# Shaping a nanobody against a YcxB-like protein

A glutamate in a loop of the YcxB-like protein from Bacillota offers a binder both a negative charge and a hydrogen-bond partner. The surrounding site includes strands and a helical tryptophan.

Target sequence: MHGPNGKHVTKITWDEFVKWQRWDEWPERLDNPPLTVETTFWYKEKEYMVTSLRGEYVIVTQPDFTEIICNKNFLTLLNMPFDNQKSFKELIGEFQFEN

Starting nanobody: EVQLLESGGGLVQPGGSLRLSCAASGFTFYKHAMSWVRQAPGKGPEWVSGIRGLTGSTYYARSVEGRFTISRDNSKNTLYLQMNSLRAEDTAVYYCAKIPFGNIRSVGDDFAHRGQGTLVTVSS

Co-folded model of the target and the binder:
Amino acid sequence: MHGPNGKHVTKITWDEFVKWQRWDEWPERLDNPPLTVETTFWYKEKEYMVTSLRGEYVIVTQPDFTEIICNKNFLTLLNMPFDNQKSFKELIGEFQFEN
Amino acid sequence: EVQLLESGGGLVQPGGSLRLSCAASGFTFYKHAMSWVRQAPGKGPEWVSGIRGLTGSTYYARSVEGRFTISRDNSKNTLYLQMNSLRAEDTAVYYCAKIPFGNIRSVGDDFAHRGQGTLVTVSS
Repeated sequence: MHGPNGKHVTKITWDEFVKWQRWDEWPERLDNPPLTVETTFWYKEKEYMVTSLRGEYVIVTQPDFTEIICNKNFLTLLNMPFDNQKSFKELIGEFQFEN
Repeated sequence: EVQLLESGGGLVQPGGSLRLSCAASGFTFYKHAMSWVRQAPGKGPEWVSGIRGLTGSTYYARSVEGRFTISRDNSKNTLYLQMNSLRAEDTAVYYCAKIPFGNIRSVGDDFAHRGQGTLVTVSS
């Protein structure tokens, strides 16, 4: 599947996204999130990345890396308002993920 | 298309060193977390090490920490694994893998983008 600018993209469900996070293998950490999520997605012609920086999970725009939302807890981040009061989790069906 | 080509494997004595390389193409290398996964004969895949694209943060399985070093050169689209103080239990086919989504420590049959592997044999 080709997406914007000829890049390969795919849609994934919330359950598939959660499977790739490997929640059951997620170690408890005292300092930083152990997860190194760096997942690019497209939404309404804009490019974003879900990642972590300095002990917090973030969603940023690309290529400028403007922070949209951040939180120390990943599930909280994914349930925070992301666009028009809807969360990443609520909107994931509309995203195209760079794979 | 995503292509990953591992090299640098071979036969080495215990206590020796090897450096593995992985040439990557077909995707924007610097944006993607990469990992090394190994598979010993008759065993399932074992995650070895990972490195993030954005920050360059590195992570290691406990069994290799202090002995192996993962690195990347984004200008050459190349991933590396420096393996020191090798042991017989490090014998395996080593694969580099592109992490498509989620956890850098992903392992198993569903890592979608990996190379053909390079064999490391540690034997007297």

Residues are numbered sequentially along each chain, not by an antibody scheme. All structures and binding effects here are computed rather than measured.

The glutamate is target E38, which accepts backbone hydrogen bonds from G53 and L54 in the binder's CDR2 loop. CDR1 meets target E47 and E98, while CDR3 lies against target W20. Each variant makes one swap in the working design, the best so far.

## R52->L

R52->L in CDR2 is expected to leave affinity about the same. Arginine rests against target E38 and hydrogen-bonds to target T51 and S52. Leucine keeps only the E38 contact, though binder T55 now meets target L53, perhaps compensating. The starting design stays in place.

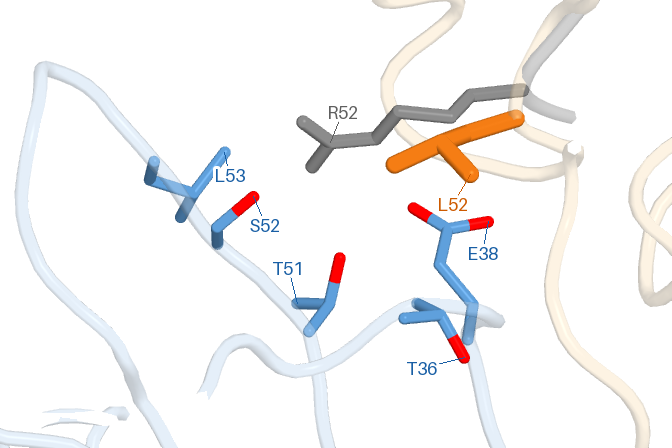
R52->L beside target E38, T51 and S52, with the old side chain gray, the new one orange and target residues blue. These views use one predicted model apiece and draw its polar contacts as dashes; the text follows the consensus of the predictions, so the two can differ.

## G53->N

G53->N is expected to reduce affinity and is set aside. This CDR2 glycine bonds through its backbone to target E38. The variant cannot be placed reliably, so crowding by the added side chain is only a possibility.

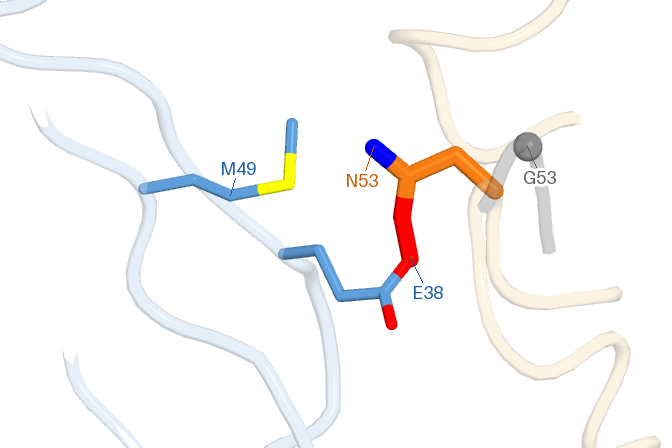
G53->N with target E38 and M49.

## H32->F

In CDR1, H32->F is expected to enhance affinity greatly. Histidine touches target E98, whereas phenylalanine spans E98 and N99. Binder A33 and I104 also settle against target V37, while binder Y59 leaves target T36. The larger, nonpolar ring may seat the neighboring loops better. This variant becomes the working design.

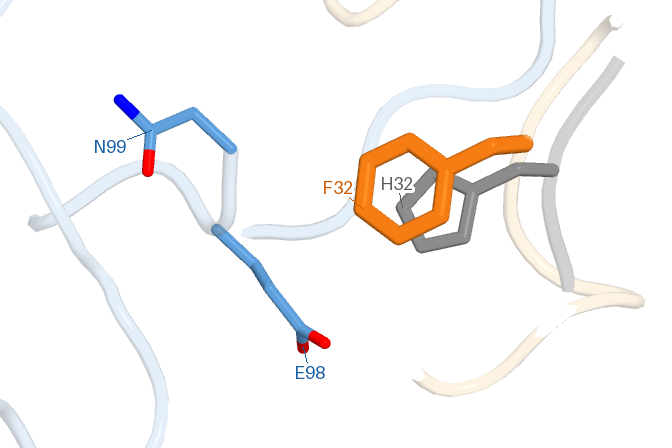
H32->F with target E98 and N99.

## F111->I

Predicted affinity hardly moves with F111->I in CDR3. Phenylalanine has no consistent target partner at this stage, and isoleucine reaches target W20. The new contact brings no clear benefit, so F111 stays.

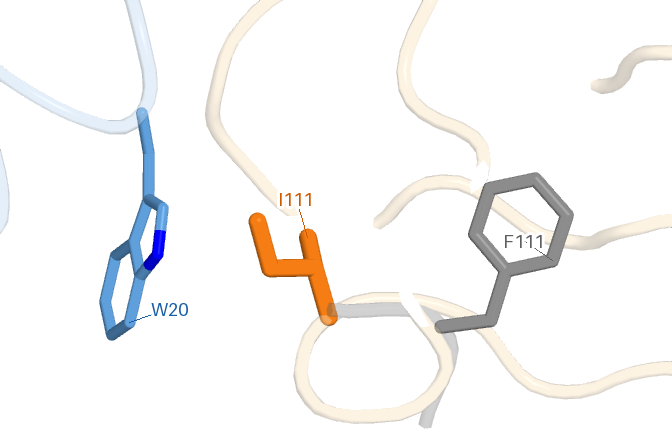
F111->I beside target W20.

## L54->V

The CDR2 swap L54->V is expected to reduce affinity. Valine preserves the backbone bond to target E38 and the packing against E38 and F65, but trades target T51 for M49. Binder R52 loses a salt bridge it now makes with E38, and new hydrogen bonds nearby apparently do not compensate. Leucine remains.

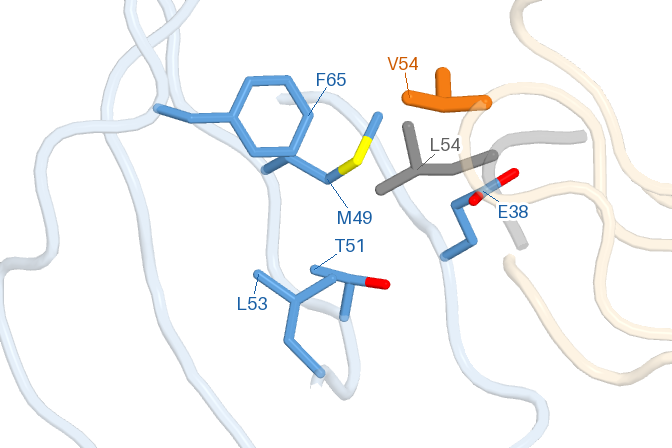
L54->V among target E38, M49, T51 and F65.

## G102->D

G102->D is expected to reduce affinity sharply and is dropped. This CDR3 glycine just grazes target W20, Q21, T36 and V37. The variant has no dependable modelled placement, but a carboxylate may be costly where water has limited access.

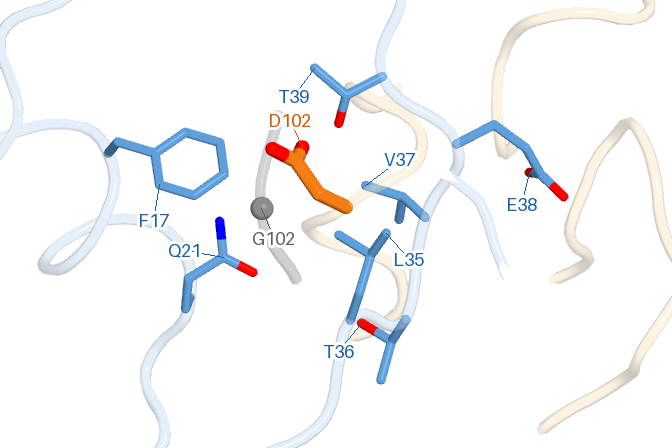
G102->D laid onto the earlier design's pose, near target Q21, T36 and V37.

## R52->L with F32 present

Made in the current working design, R52->L is expected to reduce affinity. Here arginine forms a salt bridge with target E38, lies against T36 and E38, and hydrogen-bonds to T51 and S52. Leucine retains only the packing on E38, and R52 is kept. The starting design lacks that salt bridge, which may explain why the same swap is neutral there.

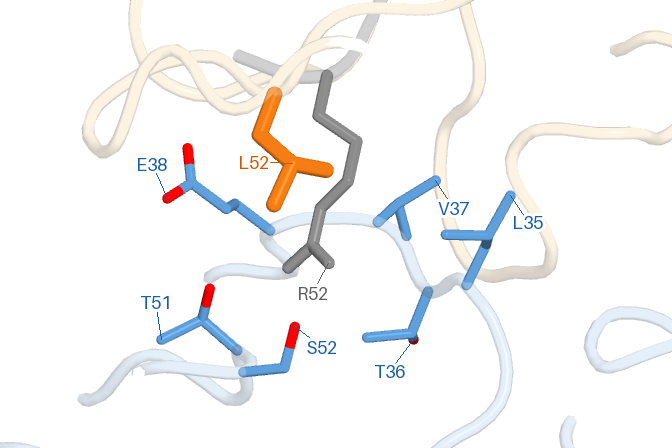
R52->L with target T36, E38, T51 and S52.

## N103->V

Lower affinity is expected from N103->V in CDR3. Valine still touches target Q21, R22 and W26, but loses asparagine's hydrogen bonds to the target backbone at W20 and Q21. The W20 bond joins two backbones, so its loss suggests that the side chain also helps position the loop. Asparagine stays.

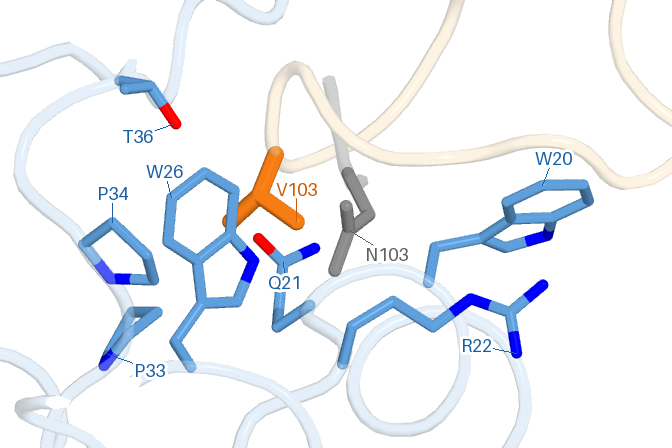
N103->V among target W20, Q21, R22 and W26.

## L54->F

L54->F is expected to reduce affinity and is not kept. The ring holds the backbone bond to target E38 and reaches target M49 and Q62, but leaves T51. As with valine, binder R52 loses its salt bridge. Similar losses from a smaller and a larger residue suggest that leucine's shape matters.

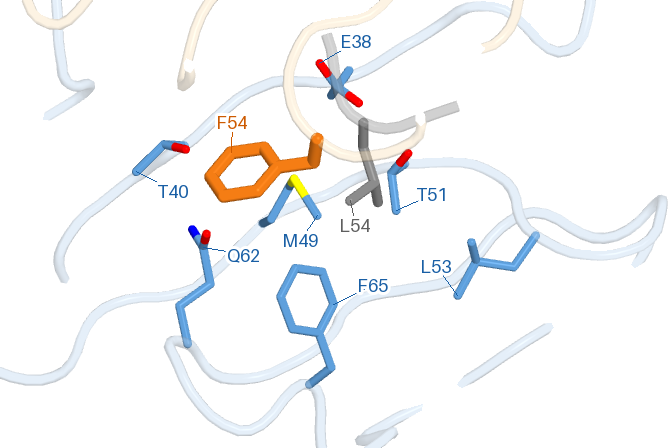
L54->F with target E38, M49, T51, Q62 and F65.

## Y59->L

A large drop in affinity is predicted for Y59->L in CDR2. Tyrosine has no persistent target contact in the working design, and the variant yields no trustworthy pose, so contacts do not explain the result. Y59 is retained.

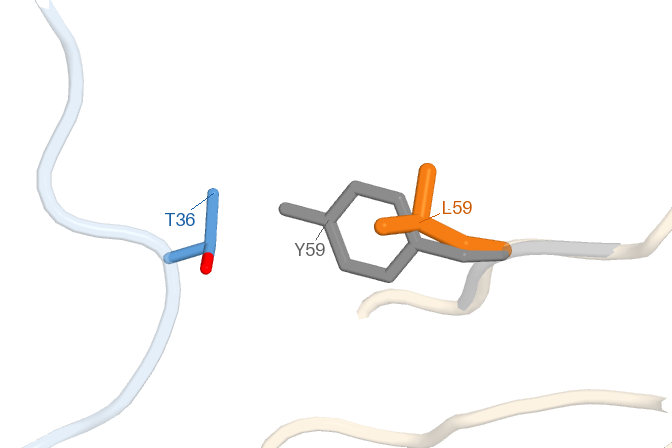
Y59->L overlaid on the earlier design's pose, beside target T36.

## I99->Y

In CDR3, I99->Y is expected to reduce affinity greatly. Isoleucine rests on target V37, a natural pairing of aliphatic groups, while tyrosine finds no lasting partner. Binder K98 and P100 also lose their contacts with target N99, suggesting that the bulky ring displaces this stretch of loop. I99 stays.

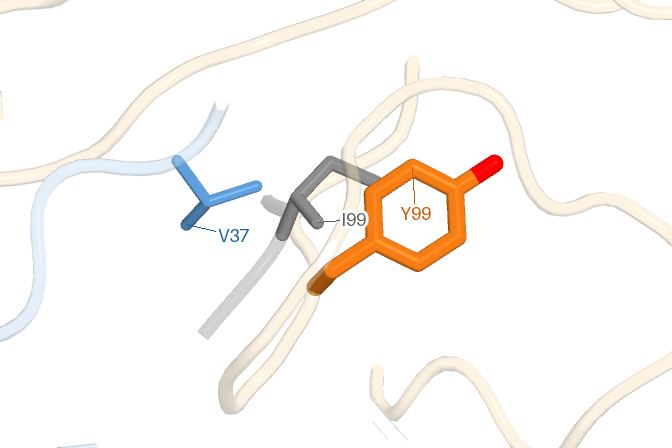
I99->Y beside target V37.

## G102->N

G102->N is expected to leave affinity essentially unchanged and is not carried forward. Like glycine, asparagine only brushes target W20, T36 and V37. Since it is close to aspartate in size, the earlier penalty at this position probably comes from charge more than bulk.

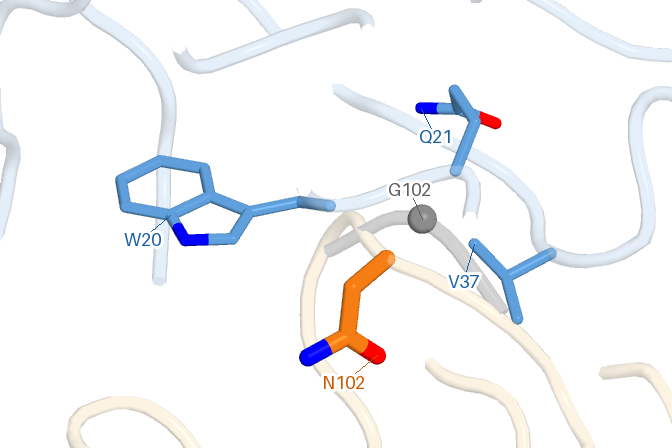
G102->N with target W20, Q21 and V37.

## Y59->A

Y59->A is expected to reduce affinity steeply and is discarded. Again there is no stable target contact to lose, and the variant's placement is uncertain. With both leucine and alanine faring badly, tyrosine may be supporting the nanobody's own structure.

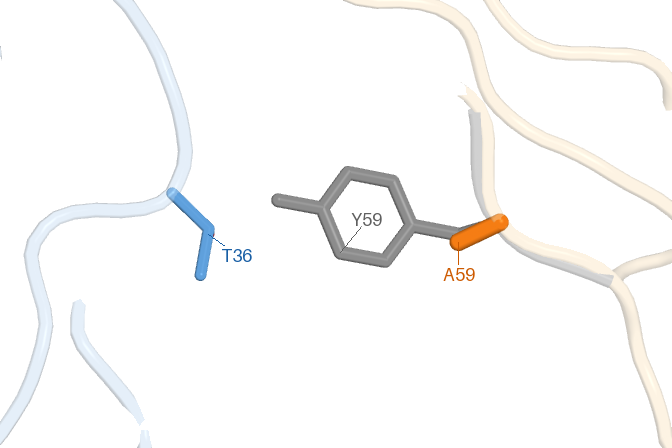
Y59->A superimposed on the earlier design's pose, near target T36.

## K31->R

Much weaker binding is predicted for K31->R in CDR1. Both residues form salt bridges with target E47 and E98 near the positive target K7, but arginine presses directly against K7. Binder N103 also loses its backbone bond to target W20. Charge repulsion and a shifted fit could both contribute, and lysine is kept.

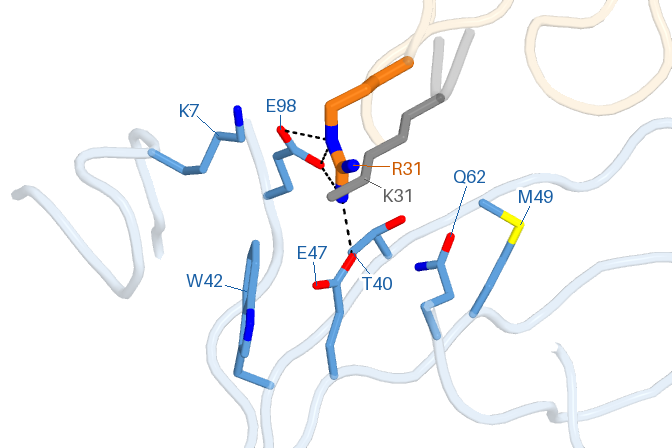
K31->R among target K7, E47 and E98.

## G53->Y

G53->Y is expected to reduce affinity severely. The backbone bond to target E38 survives and tyrosine adds contact with target M49. However, binder L54 no longer packs against E38, binder A33 leaves target V37, and binder N103 loses its bond to target W20. Together with the asparagine result, this suggests little room for a side chain, and glycine remains.

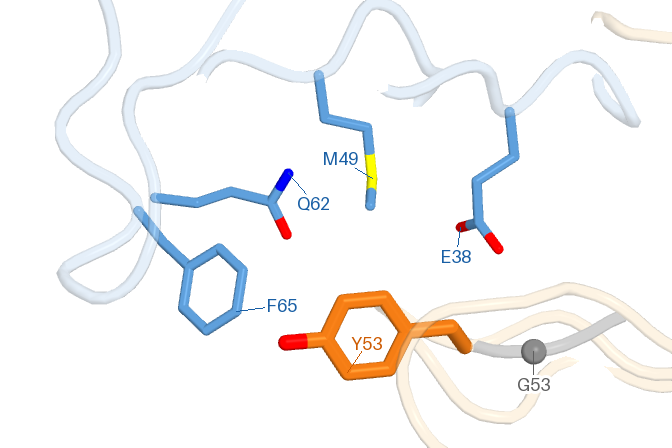
G53->Y with target E38, M49, Q62 and F65.

## R52->N

With R52->N, affinity is expected to fall sharply. Asparagine touches target E38 and bonds to its backbone, but gives up the salt bridge and the bonds to target T51 and S52. A short, neutral amide seems unable to replace arginine's reach and charge. R52 stays.

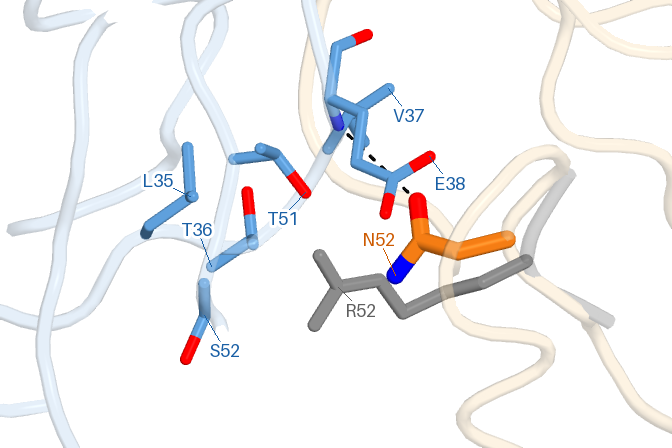
R52->N near target E38, T51 and S52.

## F101->V

F101->V in CDR3 is expected to enhance affinity. Phenylalanine contacts target T10, I12, W20, F97 and N99. Valine keeps I12 and otherwise meets target F17 and T39, while binder I104 gains target W26. The compact side chain may let the loop settle more comfortably. This variant becomes the working design.

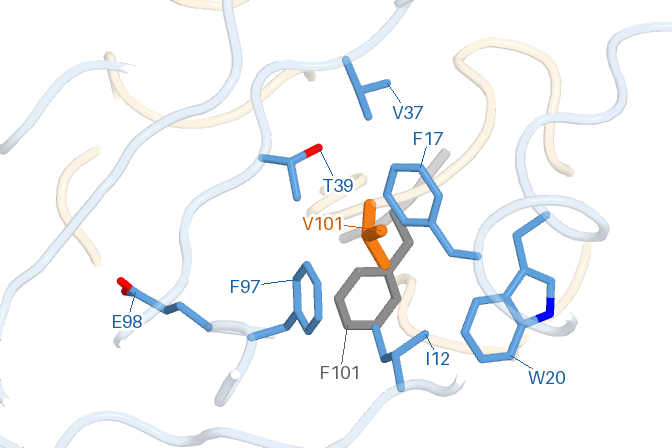
F101->V among target I12, F17, W20 and T39.

## N103->I

N103->I is expected to reduce affinity greatly and is not adopted. Isoleucine lies against target K19 and W20, abandoning asparagine's hydrogen bonds to W20 and Q21 and its packing on Q21, R22 and W26. Binder I104 and R105 lose target W26 too. As with valine, a branched nonpolar residue appears unable to anchor this segment.

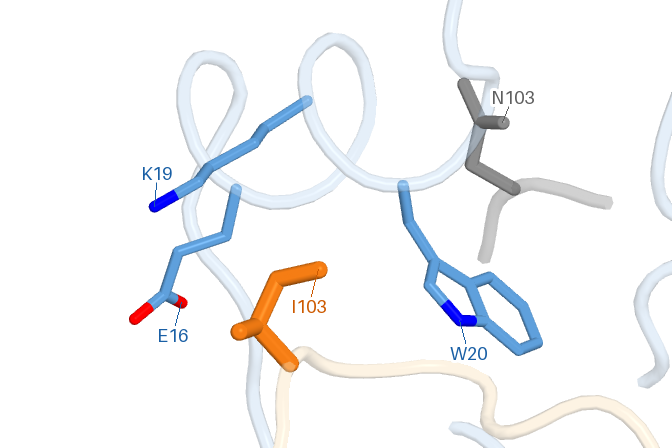
N103->I with the old binder laid onto the new pose, near target E16, K19 and W20.

## Y30->I

Little change in affinity is expected from Y30->I in CDR1. Tyrosine leans on target F65, while isoleucine has no regular partner, so that contact seems dispensable. The working design keeps Y30.

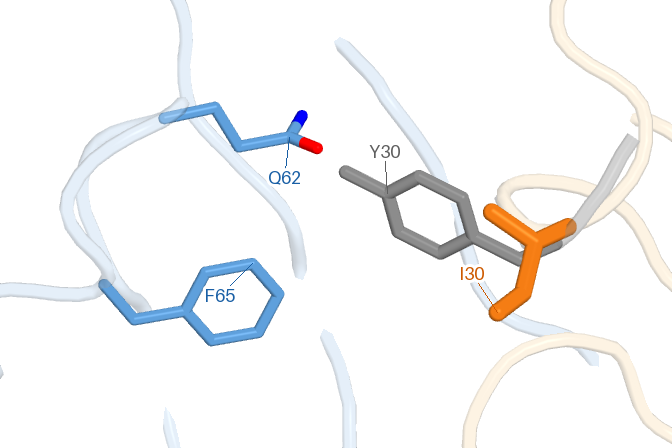
Y30->I beside target Q62 and F65.

## The design with H32->F and F101->V

The best design carries H32->F and F101->V. Its interface is modelled with confidence, and it is predicted to bind far better than the starting nanobody.

Final sequence: EVQLLESGGGLVQPGGSLRLSCAASGFTFYKFAMSWVRQAPGKGPEWVSGIRGLTGSTYYARSVEGRFTISRDNSKNTLYLQMNSLRAEDTAVYYCAKIPVGNIRSVGDDFAHRGQGTLVTVSS

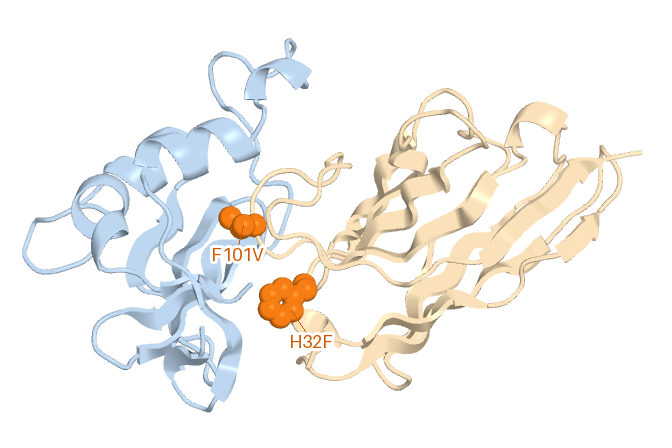
The whole final complex, with the target pale blue, the binder pale orange and the side chains from H32->F and F101->V as orange spheres.

## What this target wants from a binder

Around target E38, the predictions favor a long, positive arginine at binder position 52, glycine at 53 and leucine at 54, combining a salt bridge with backbone hydrogen bonds. In CDR1, they favor lysine at 31 to pair with target E47 and E98, and phenylalanine at 32 against E98.

In CDR3, they favor aliphatic side chains at 99 and 101: isoleucine against target V37, and valine against target I12, F17 and T39. Position 103 is best served by asparagine, which bonds to the target backbone at W20 and Q21.

The predictions argue against replacing G53, resizing L54, shortening R52 once it bridges to target E38, or removing Y59, despite its lack of a steady contact. They also disfavor arginine at binder position 31, tyrosine at 99, aspartate at 102 and branched nonpolar residues at 103. Isoleucine at 30 or 111 and asparagine at 102 are tolerated where tried, with no predicted gain.